# Mutating a minibinder against flagellar protein FlgN

The binder covers a long, mostly helical surface of the Bacillota flagellar protein FlgN, where leucines, valines and alanines lie among charged and polar side chains. It is a minibinder of 69 residues, with two helices joined by a loop.

Target sequence: MTVWEEFVAVLAEENALLEELIALGKLKQERINSAPEVARIAEDEQQVLERLEAADRRRAELFDVLAGGRGLEAWLLTLEEGPRTEAEPLLVKLAENLGELQALNSLNQQLLSQALSYVQFSMNLLTGEEAAPTYSRPKGSAPGRSFFDRKV

Starting binder: SSSLRDLRERLKEVLIEFGIDALILEELFFERARRRRRRRRRRRDDRSEARRLRRIAPRRIRQLRRILD

Predicted starting complex, target first:
């Protein structure tokens, strides 16, 4: 496999992996209240993320070989029409997929943070509601984990 | 190759986002398990899922450190 053929192949692979993460992120959003499903999604995400990082590293290595120090736009202008038509759409798609995934991650982080805040508020009510004998905040078992480690 | 450096940097940002996501998920499901225990409802599955999530954030952080080298 030539360097060029491998570059085109790794662009396609990286796009496919980003699309997998987008699909998983949409599913995570839909399943946010199901611990077993979210845990499975997070494990699936981790497998894809390992492959994605390897593909992205390989893409960068191959680009350095092909472009000879040129930036992407300057390098694309050096290509004949055939190779440019093959690679440019994949590079555009890569940028688009990264943007879509980042937007989805921002929304999911917002939703997860809100869900966590709700649980913590709910725990405060349970603690205050039962402040009499049994439900004072346990010393040393929970305070250092999330409730007091959070910087506001 | 500033354009590909930009794409590489955006990938690093994505990995950071997934690292933050894993930490929030771990905390969320740990706190959900605590809430169920306080209401005297025991769910072994909830603790098992929190343990599964606990292993994910270190993997994502380790992955990120390899890229930042």
């Amino acid at each position: 496999m030539t360097v060029w053929e491998e570059f085109v192949a790794v662009l396609a692979e990286e796009n496919a992996l980003l699309e997998e993460l987008i699909a998983l992120g949409k599913l995570k959003q839909e399943r946010i209240n199901s611990a077993p499903e979210v845990a499975r999604i997070a494990e699936d995400e981790q497998q894809v993320l390992e492959r994605l990082e390897a593909a992205d590293r390989r893409r960068a290595e191959l680009f350095d070989v092909l472009a000879g120090g040129r930036g992407l736009e300057a390098w694309l202008l050096t290509l004949e029409e055939g190779p440019r038509t093959e690679a440019e759409p994949l590079l555009v798609k890569l940028a688009e997929n990264l943007g879509e995934l980042q937007a989805l991650n921002s929304l999911n982080q917002q939703l997860l943070s809100q869900a966590l805040s709700y649980v913590q508020f709910s725990m405060n009510l349970l603690t205050g509601e039962e402040a009499a004998p049994t439900y004072s905040r346990p010393k040393g078992s929970a305070p250092g984990r999330s409730f007091f480690d959070r910087k506001v | 190759s500033s354009s590909l450096r930009d794409l590489r940097e955006r990938l690093k940002e994505v990995l950071i986002e997934f690292g933050i996501d894993a930490l929030i998920l771990e905390e969320l499901f740990f706190e959900r398990a605590r809430r169920r225990r306080r209401r005297r409802r025991r769910r072994r599955d909830d603790r098992s899922e929190a343990r599964r999530l606990r292993r994910i954030a270190p993997r994502r952080i380790r992955q990120l450190r390899r890229i930042l080298d």

Every structure here is computed, and every verdict on binding is a prediction drawn from the score of a modelled interface, with nothing measured. Each trial makes one mutation in the template, meaning the best design so far.

## Trial 1: Glu27 to Ile

Q: Glu27, in the binder's first helix, rests against target Leu116. How does the design fare with isoleucine there?

A: It is far inferior by the score, and the starting design remains the template. Ile27 still meets that leucine, but the binder shifts and its Glu17 loses a hydrogen bond to target Gln102. A nonpolar match for one neighbour may not make up for the altered pose.

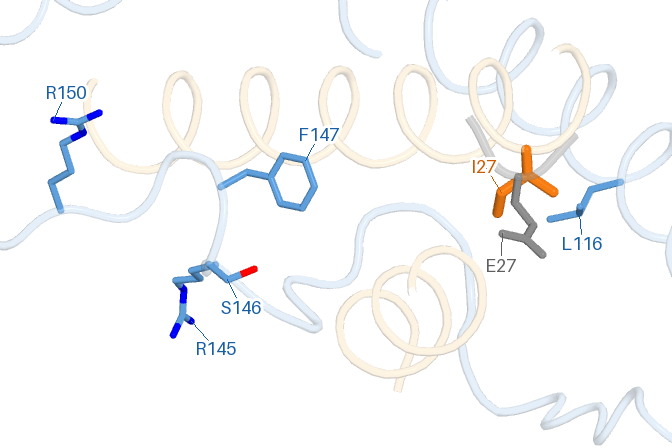
Glu27 to Ile near target Leu116, with the old side chain gray, the new one orange and target residues blue. Only one of the repeated predictions is pictured each time, with dashes for its possible hydrogen bonds; the discussion ignores those that don't recur across predictions.

## Trial 2: Arg34 to Tyr

Q: Arg34 ends the binder's first helix and touches target Met123. What follows when it becomes tyrosine?

A: The mutant is inferior by the score and is set aside. Tyr34 keeps the methionine contact, while binder Arg35 leaves target Leu126 and binder Glu17 loses its hydrogen bond to target Gln102. These changes do not clearly explain the result.

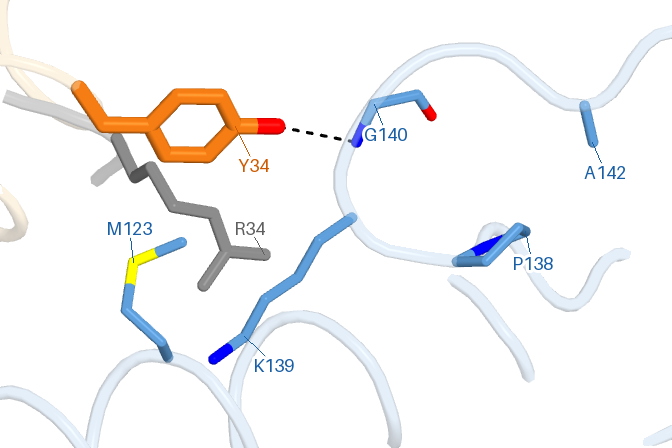
Arg34 to Tyr, with target Met123, Pro138 and Lys139.

## Trial 3: Glu49 to Ala

Q: In the binder's second helix, Glu49 lies against target Ala35, Pro36 and Ala39. What does alanine do here?

A: This design is superior by the score and becomes the template. Ala49 touches only target Ala35, while binder Asp45 now reaches target Pro36 and binder Ile56 reaches target Gln46. A methyl group probably suits this nonpolar patch better than a carboxylate, which prefers water. The contacts lost in trial 2 disappear here too, so they seem dispensable.

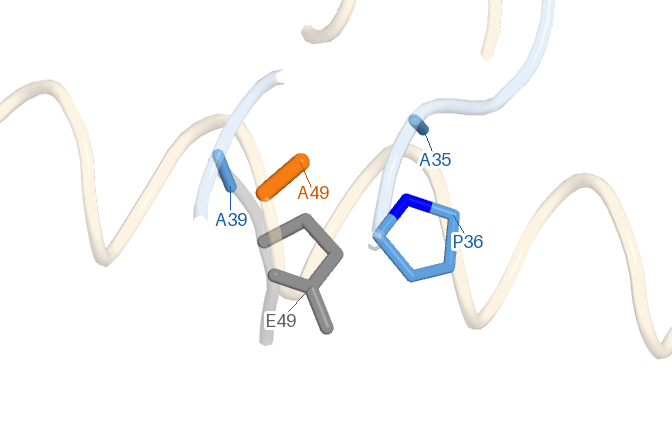
Glu49 to Ala beside target Ala35, Pro36 and Ala39.

## Trial 4: Gln63 to Val

Q: Gln63, in the binder's second helix, hydrogen bonds to target Gln46, Glu53 and the backbone of Leu49. How does valine compare?

A: Valine is superior by the score, and it joins Ala49 in the template. Val63 gives up those hydrogen bonds and sits against target Glu50 and Glu53, while binder Phe30 gains contact with target Tyr135. Exposed hydrogen bonds compete with water, so a compact group against the glutamates' carbon stems may be worth more.

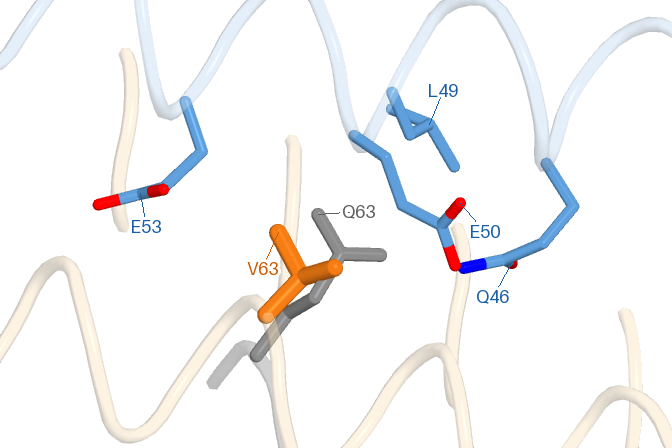
Gln63 to Val among target Gln46, Leu49, Glu50 and Euid53.

## Trial 5: Arg59 to Thr

Q: Arg59, in the binder's second helix, touches target Gln46 and forms a salt bridge with target Glu50. What happens with threonine?

A: By the score, the result is far inferior, so Arg59 stays. Thr59 still touches the glutamine, but the salt bridge is gone. The likely reason is that this acidic stretch of the target favors a long, positive side chain.

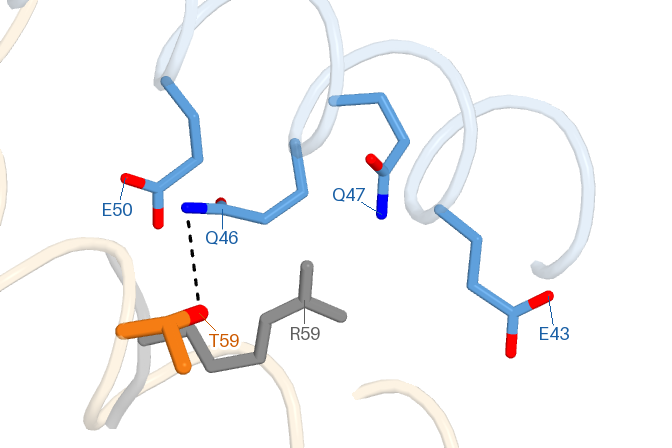
Arg59 to Thr, with target Glu43, Gln46, Gln47 and Glu50.

## Trial 6: Leu11 to Met

Q: Leu11, in the binder's first helix, nestles against target Leu52, Asp56 and Leu98. What is the effect of methionine?

A: Methionine is inferior by the score and is not kept. It holds the same neighbours and adds target Glu14, but binder Phe30 and Ile67 lose touch with target Tyr135 and Glu53, respectively. Branched leucine may fit this site better than a longer, more flexible chain.

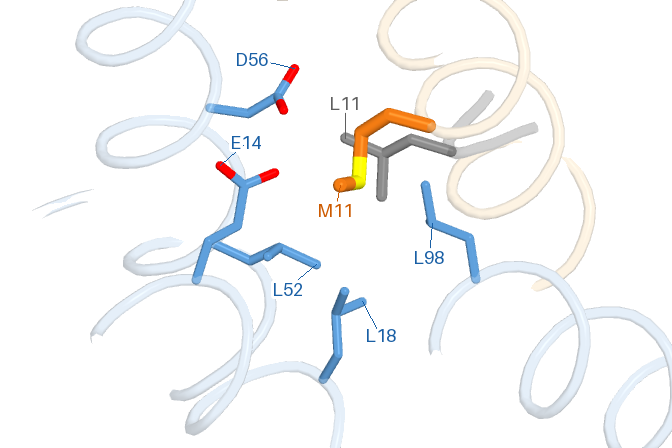
Leu11 to Met among target Glu14, Leu52, Asp56 and Leu98.

## Trial 7: Arg35 to Met

Q: Arg35, in the binder's loop, leans on target Met123. How does a mutation to methionine turn out?

A: It proves inferior by the score, leaving the template unchanged. Met35 touches target Val119 as well as Met123, and nearby binder arginines gain contacts, though binder Phe30 parts from target Tyr135. The contacts offer no clear explanation.

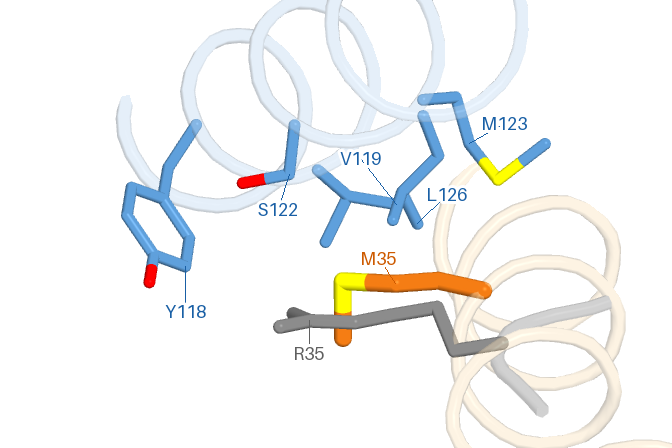
Arg35 to Met near target Val119, Met123 and Leu126.

## Trial 8: Asp21 to Glu

Q: Asp21, in the binder's first helix, forms a salt bridge with target Lys28 and lies near the like charge of target Glu45. What does lengthening it to glutamate do?

A: The design is far inferior by the score, and Asp21 stays. Glu21 keeps both charged neighbours and presses against target Lys28 and Leu112, while binder Ile20, Phe30 and Ile67 lose contacts. With the charge unchanged, the extra length probably crowds the site.

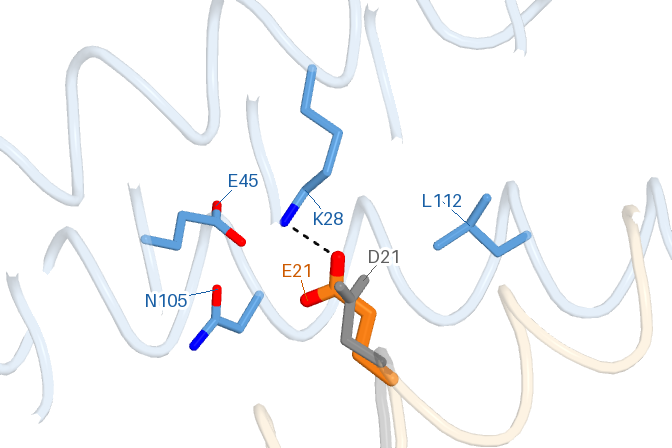
Asp21 to Glu, with target Lys28, Glu45 and Leu112.

## Trial 9: Phe18 to His

Q: Phe18, in the binder's first helix, is surrounded by target Leu21, Glu45, Leu49, Leu101 and Asn105. How does histidine's ring compare?

A: Histidine is far inferior by the score and is dropped. It hydrogen bonds to target Asn105 but stays packed only against target Leu49. A smaller, polar ring presumably leaves this leucine-lined pocket poorly filled.

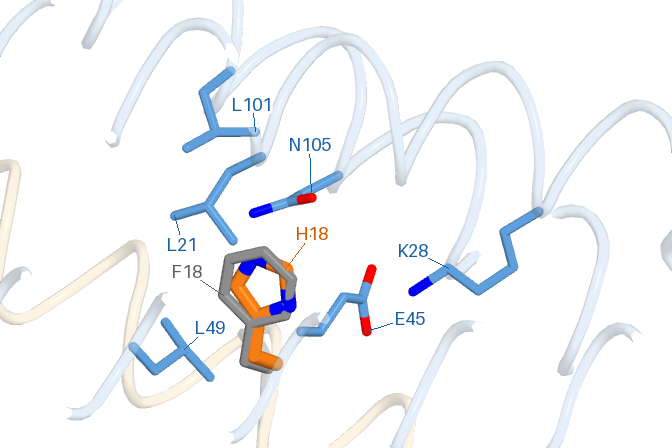
Phe18 to His among target Leu21, Leu49, Leu101 and Asn105.

## Trial 10: Ile56 to Gln

Q: Ile56, in the binder's second helix, lies across target Ala42, Glu43 and Gln46. What comes of placing glutamine there?

A: The template stands, as this mutant is far inferior by the score. Gln56 finds no lasting partner, the pose moves, and binder Leu25 leaves target Leu112. Isoleucine's nonpolar bulk seems to help seat the second helix.

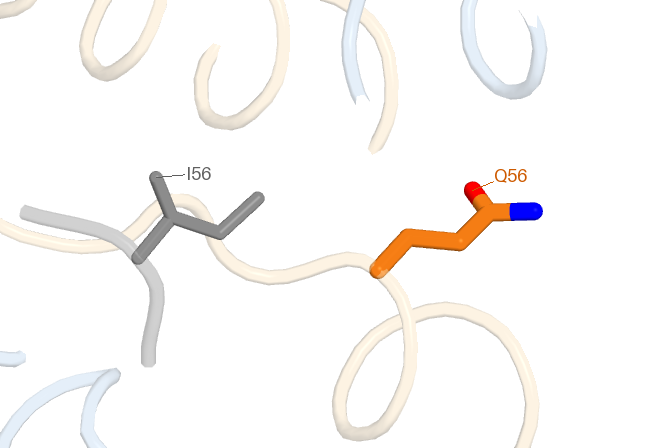
Ile56 to Gln, with the old binder laid onto the new pose and no target residue close enough to draw.

## Trial 11: Arg32 to Thr

Q: Arg32, late in the binder's first helix, hydrogen bonds to the backbone of target Asn33 and touches target Val119. How does threonine fare?

A: By the score it is far inferior, so Arg32 is retained. Thr32 loses the hydrogen bond and only grazes the valine. It is probably too short to span these separate parts of the target.

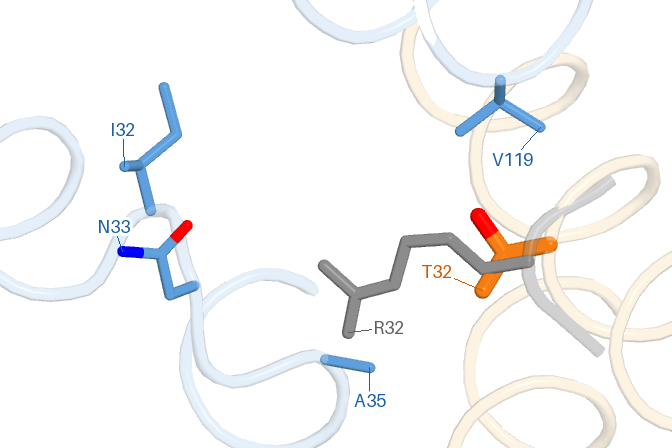
Arg32 to Thr near target Ile32, Asn33 and Val119.

## Trial 12: Phe30 to Val

Q: Phe30, in the binder's first helix, meets Tyr135 in a target loop. What results from a mutation to valine?

A: The outcome is far inferior by the score, and the template is kept. Val30 makes no persistent target contact, although binder Glu31 and Arg34 gain some. Valine likely lacks the reach and flat face needed to meet the tyrosine.

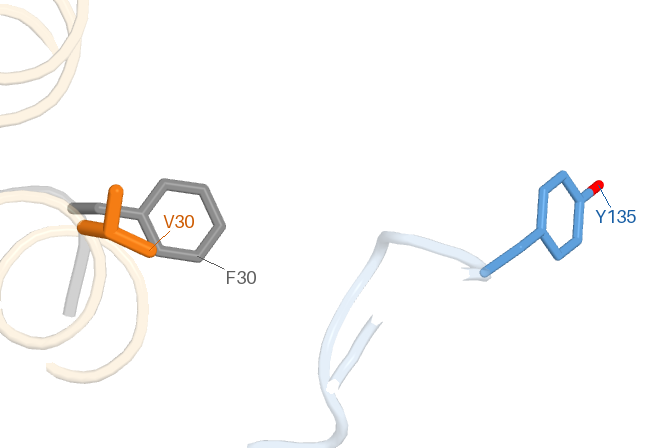
Phe30 to Val, with target Tyr135.

## Trial 13: Ile20 to Tyr

Q: Ile20, in the binder's first helix, sits against target Gln109. What does tyrosine do in its place?

A: Tyrosine is far inferior by the score and is not carried forward. It touches target Arg137 and Phe147 instead of Gln109, and binder Phe30 loses target Tyr135. Giving up isoleucine's fit against the glutamine may cost more than the new contacts return.

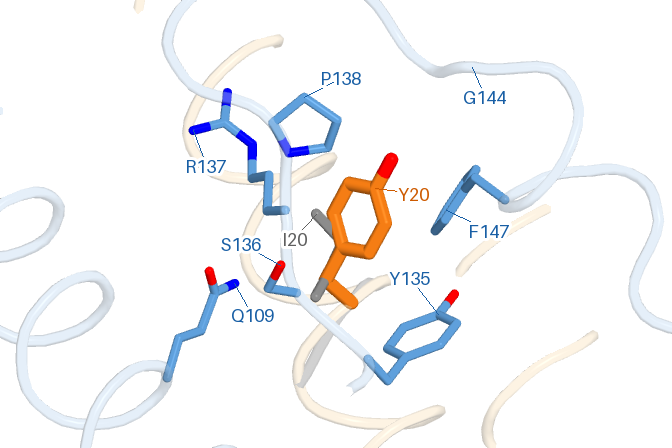
Ile20 to Tyr, with target Gln109, Tyr135, Arg137 and Phe147.

## Trial 14: Ile20 to Glu

Q: What if the same binder Ile20, resting on target Gln109, becomes glutamate?

A: This mutant is also far inferior by the score, so Ile20 remains. Glu20 replaces the packing with a hydrogen bond to the same glutamine. Both substitutions lose that packing, which suggests that a compact nonpolar side chain suits the position.

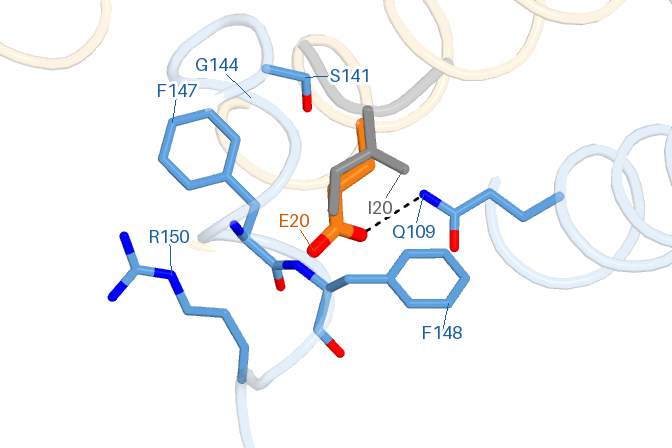
Ile20 to Glu, with target Gln109, Phe147 and Arg150.

## Trial 15: Arg10 to Met

Q: Arg10, in the binder's first helix, lies along target Leu98 and hydrogen bonds to target Gln102. How does methionine compare?

A: It is far inferior by the score and is discarded. Met10 keeps the leucine contact without the hydrogen bond, and binder Glu17 loses its own to target Asn105. Arginine's polar tip may support the hydrogen bonding along this target helix.

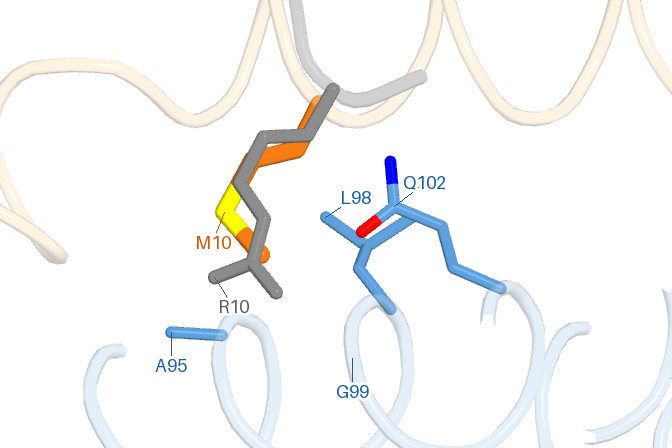
Arg10 to Met beside target Leu98 and Gln102.

## Trial 16: Phe30 to His

Q: Binder Phe30 touches target Tyr135 from the first helix. What happens when it becomes histidine?

A: The design comes out far inferior by the score, and Phe30 stays. His30 has no stable target contact, and binder Ile20 slips from target Gln109. Taken with valine, this suggests that the position needs a side chain both large and nonpolar.

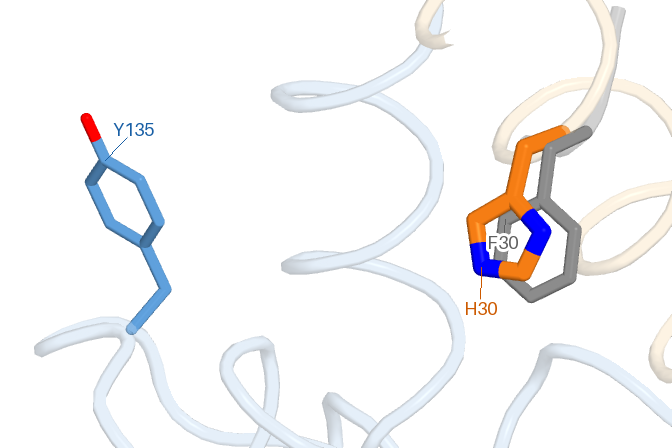
Phe30 to His, with target Tyr135.

## What FlgN wants from a binder

The best design carries Glu49 to Ala and Gln63 to Val. It is far superior to the start by the score, and its interface is predicted with confidence.

Final binder: SSSLRDLRERLKEVLIEFGIDALILEELFFERARRRRRRRRRRRDDRSAARRLRRIAPRRIRVLRRILD

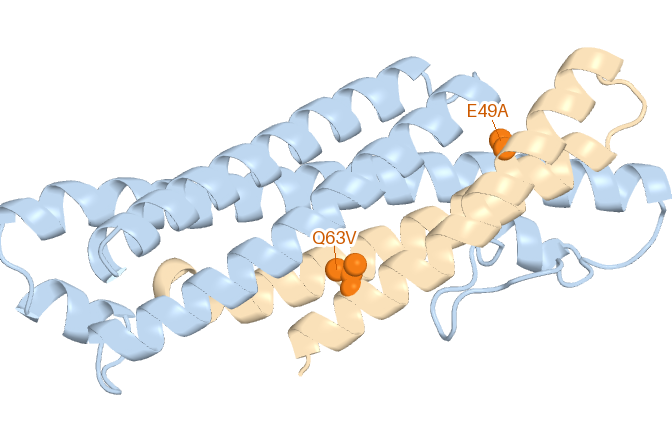
The whole final complex, with the target pale blue, the binder pale orange and binder Ala49 and Val63 as orange spheres.

The predictions favor well-fitted nonpolar side chains on both binder helices: Phe18 in the target's leucine-lined pocket, Phe30 against target Tyr135, Ile20 against target Gln109, Ile56 over target Ala42, and Leu11 by target Leu52 and Leu98. Small nonpolar residues are preferred to the original polar ones at binder positions 49 and 63.

They also favor polar side chains of suitable reach. Binder Asp21 pairs with target Lys28, binder Arg59 with target Glu50, binder Arg10 with target Gln102, and binder Arg32 with the backbone of target Asn33. Binder Glu27, which hydrogen bonds to target Gln120 in the final model, is worth keeping, as are binder Arg34 and Arg35.

On these predictions, avoid swapping the tested arginines for neutral residues, lengthening binder Asp21, shrinking the tested phenylalanines, or making the nonpolar anchors polar. An added contact or hydrogen bond does not by itself mean tighter predicted binding.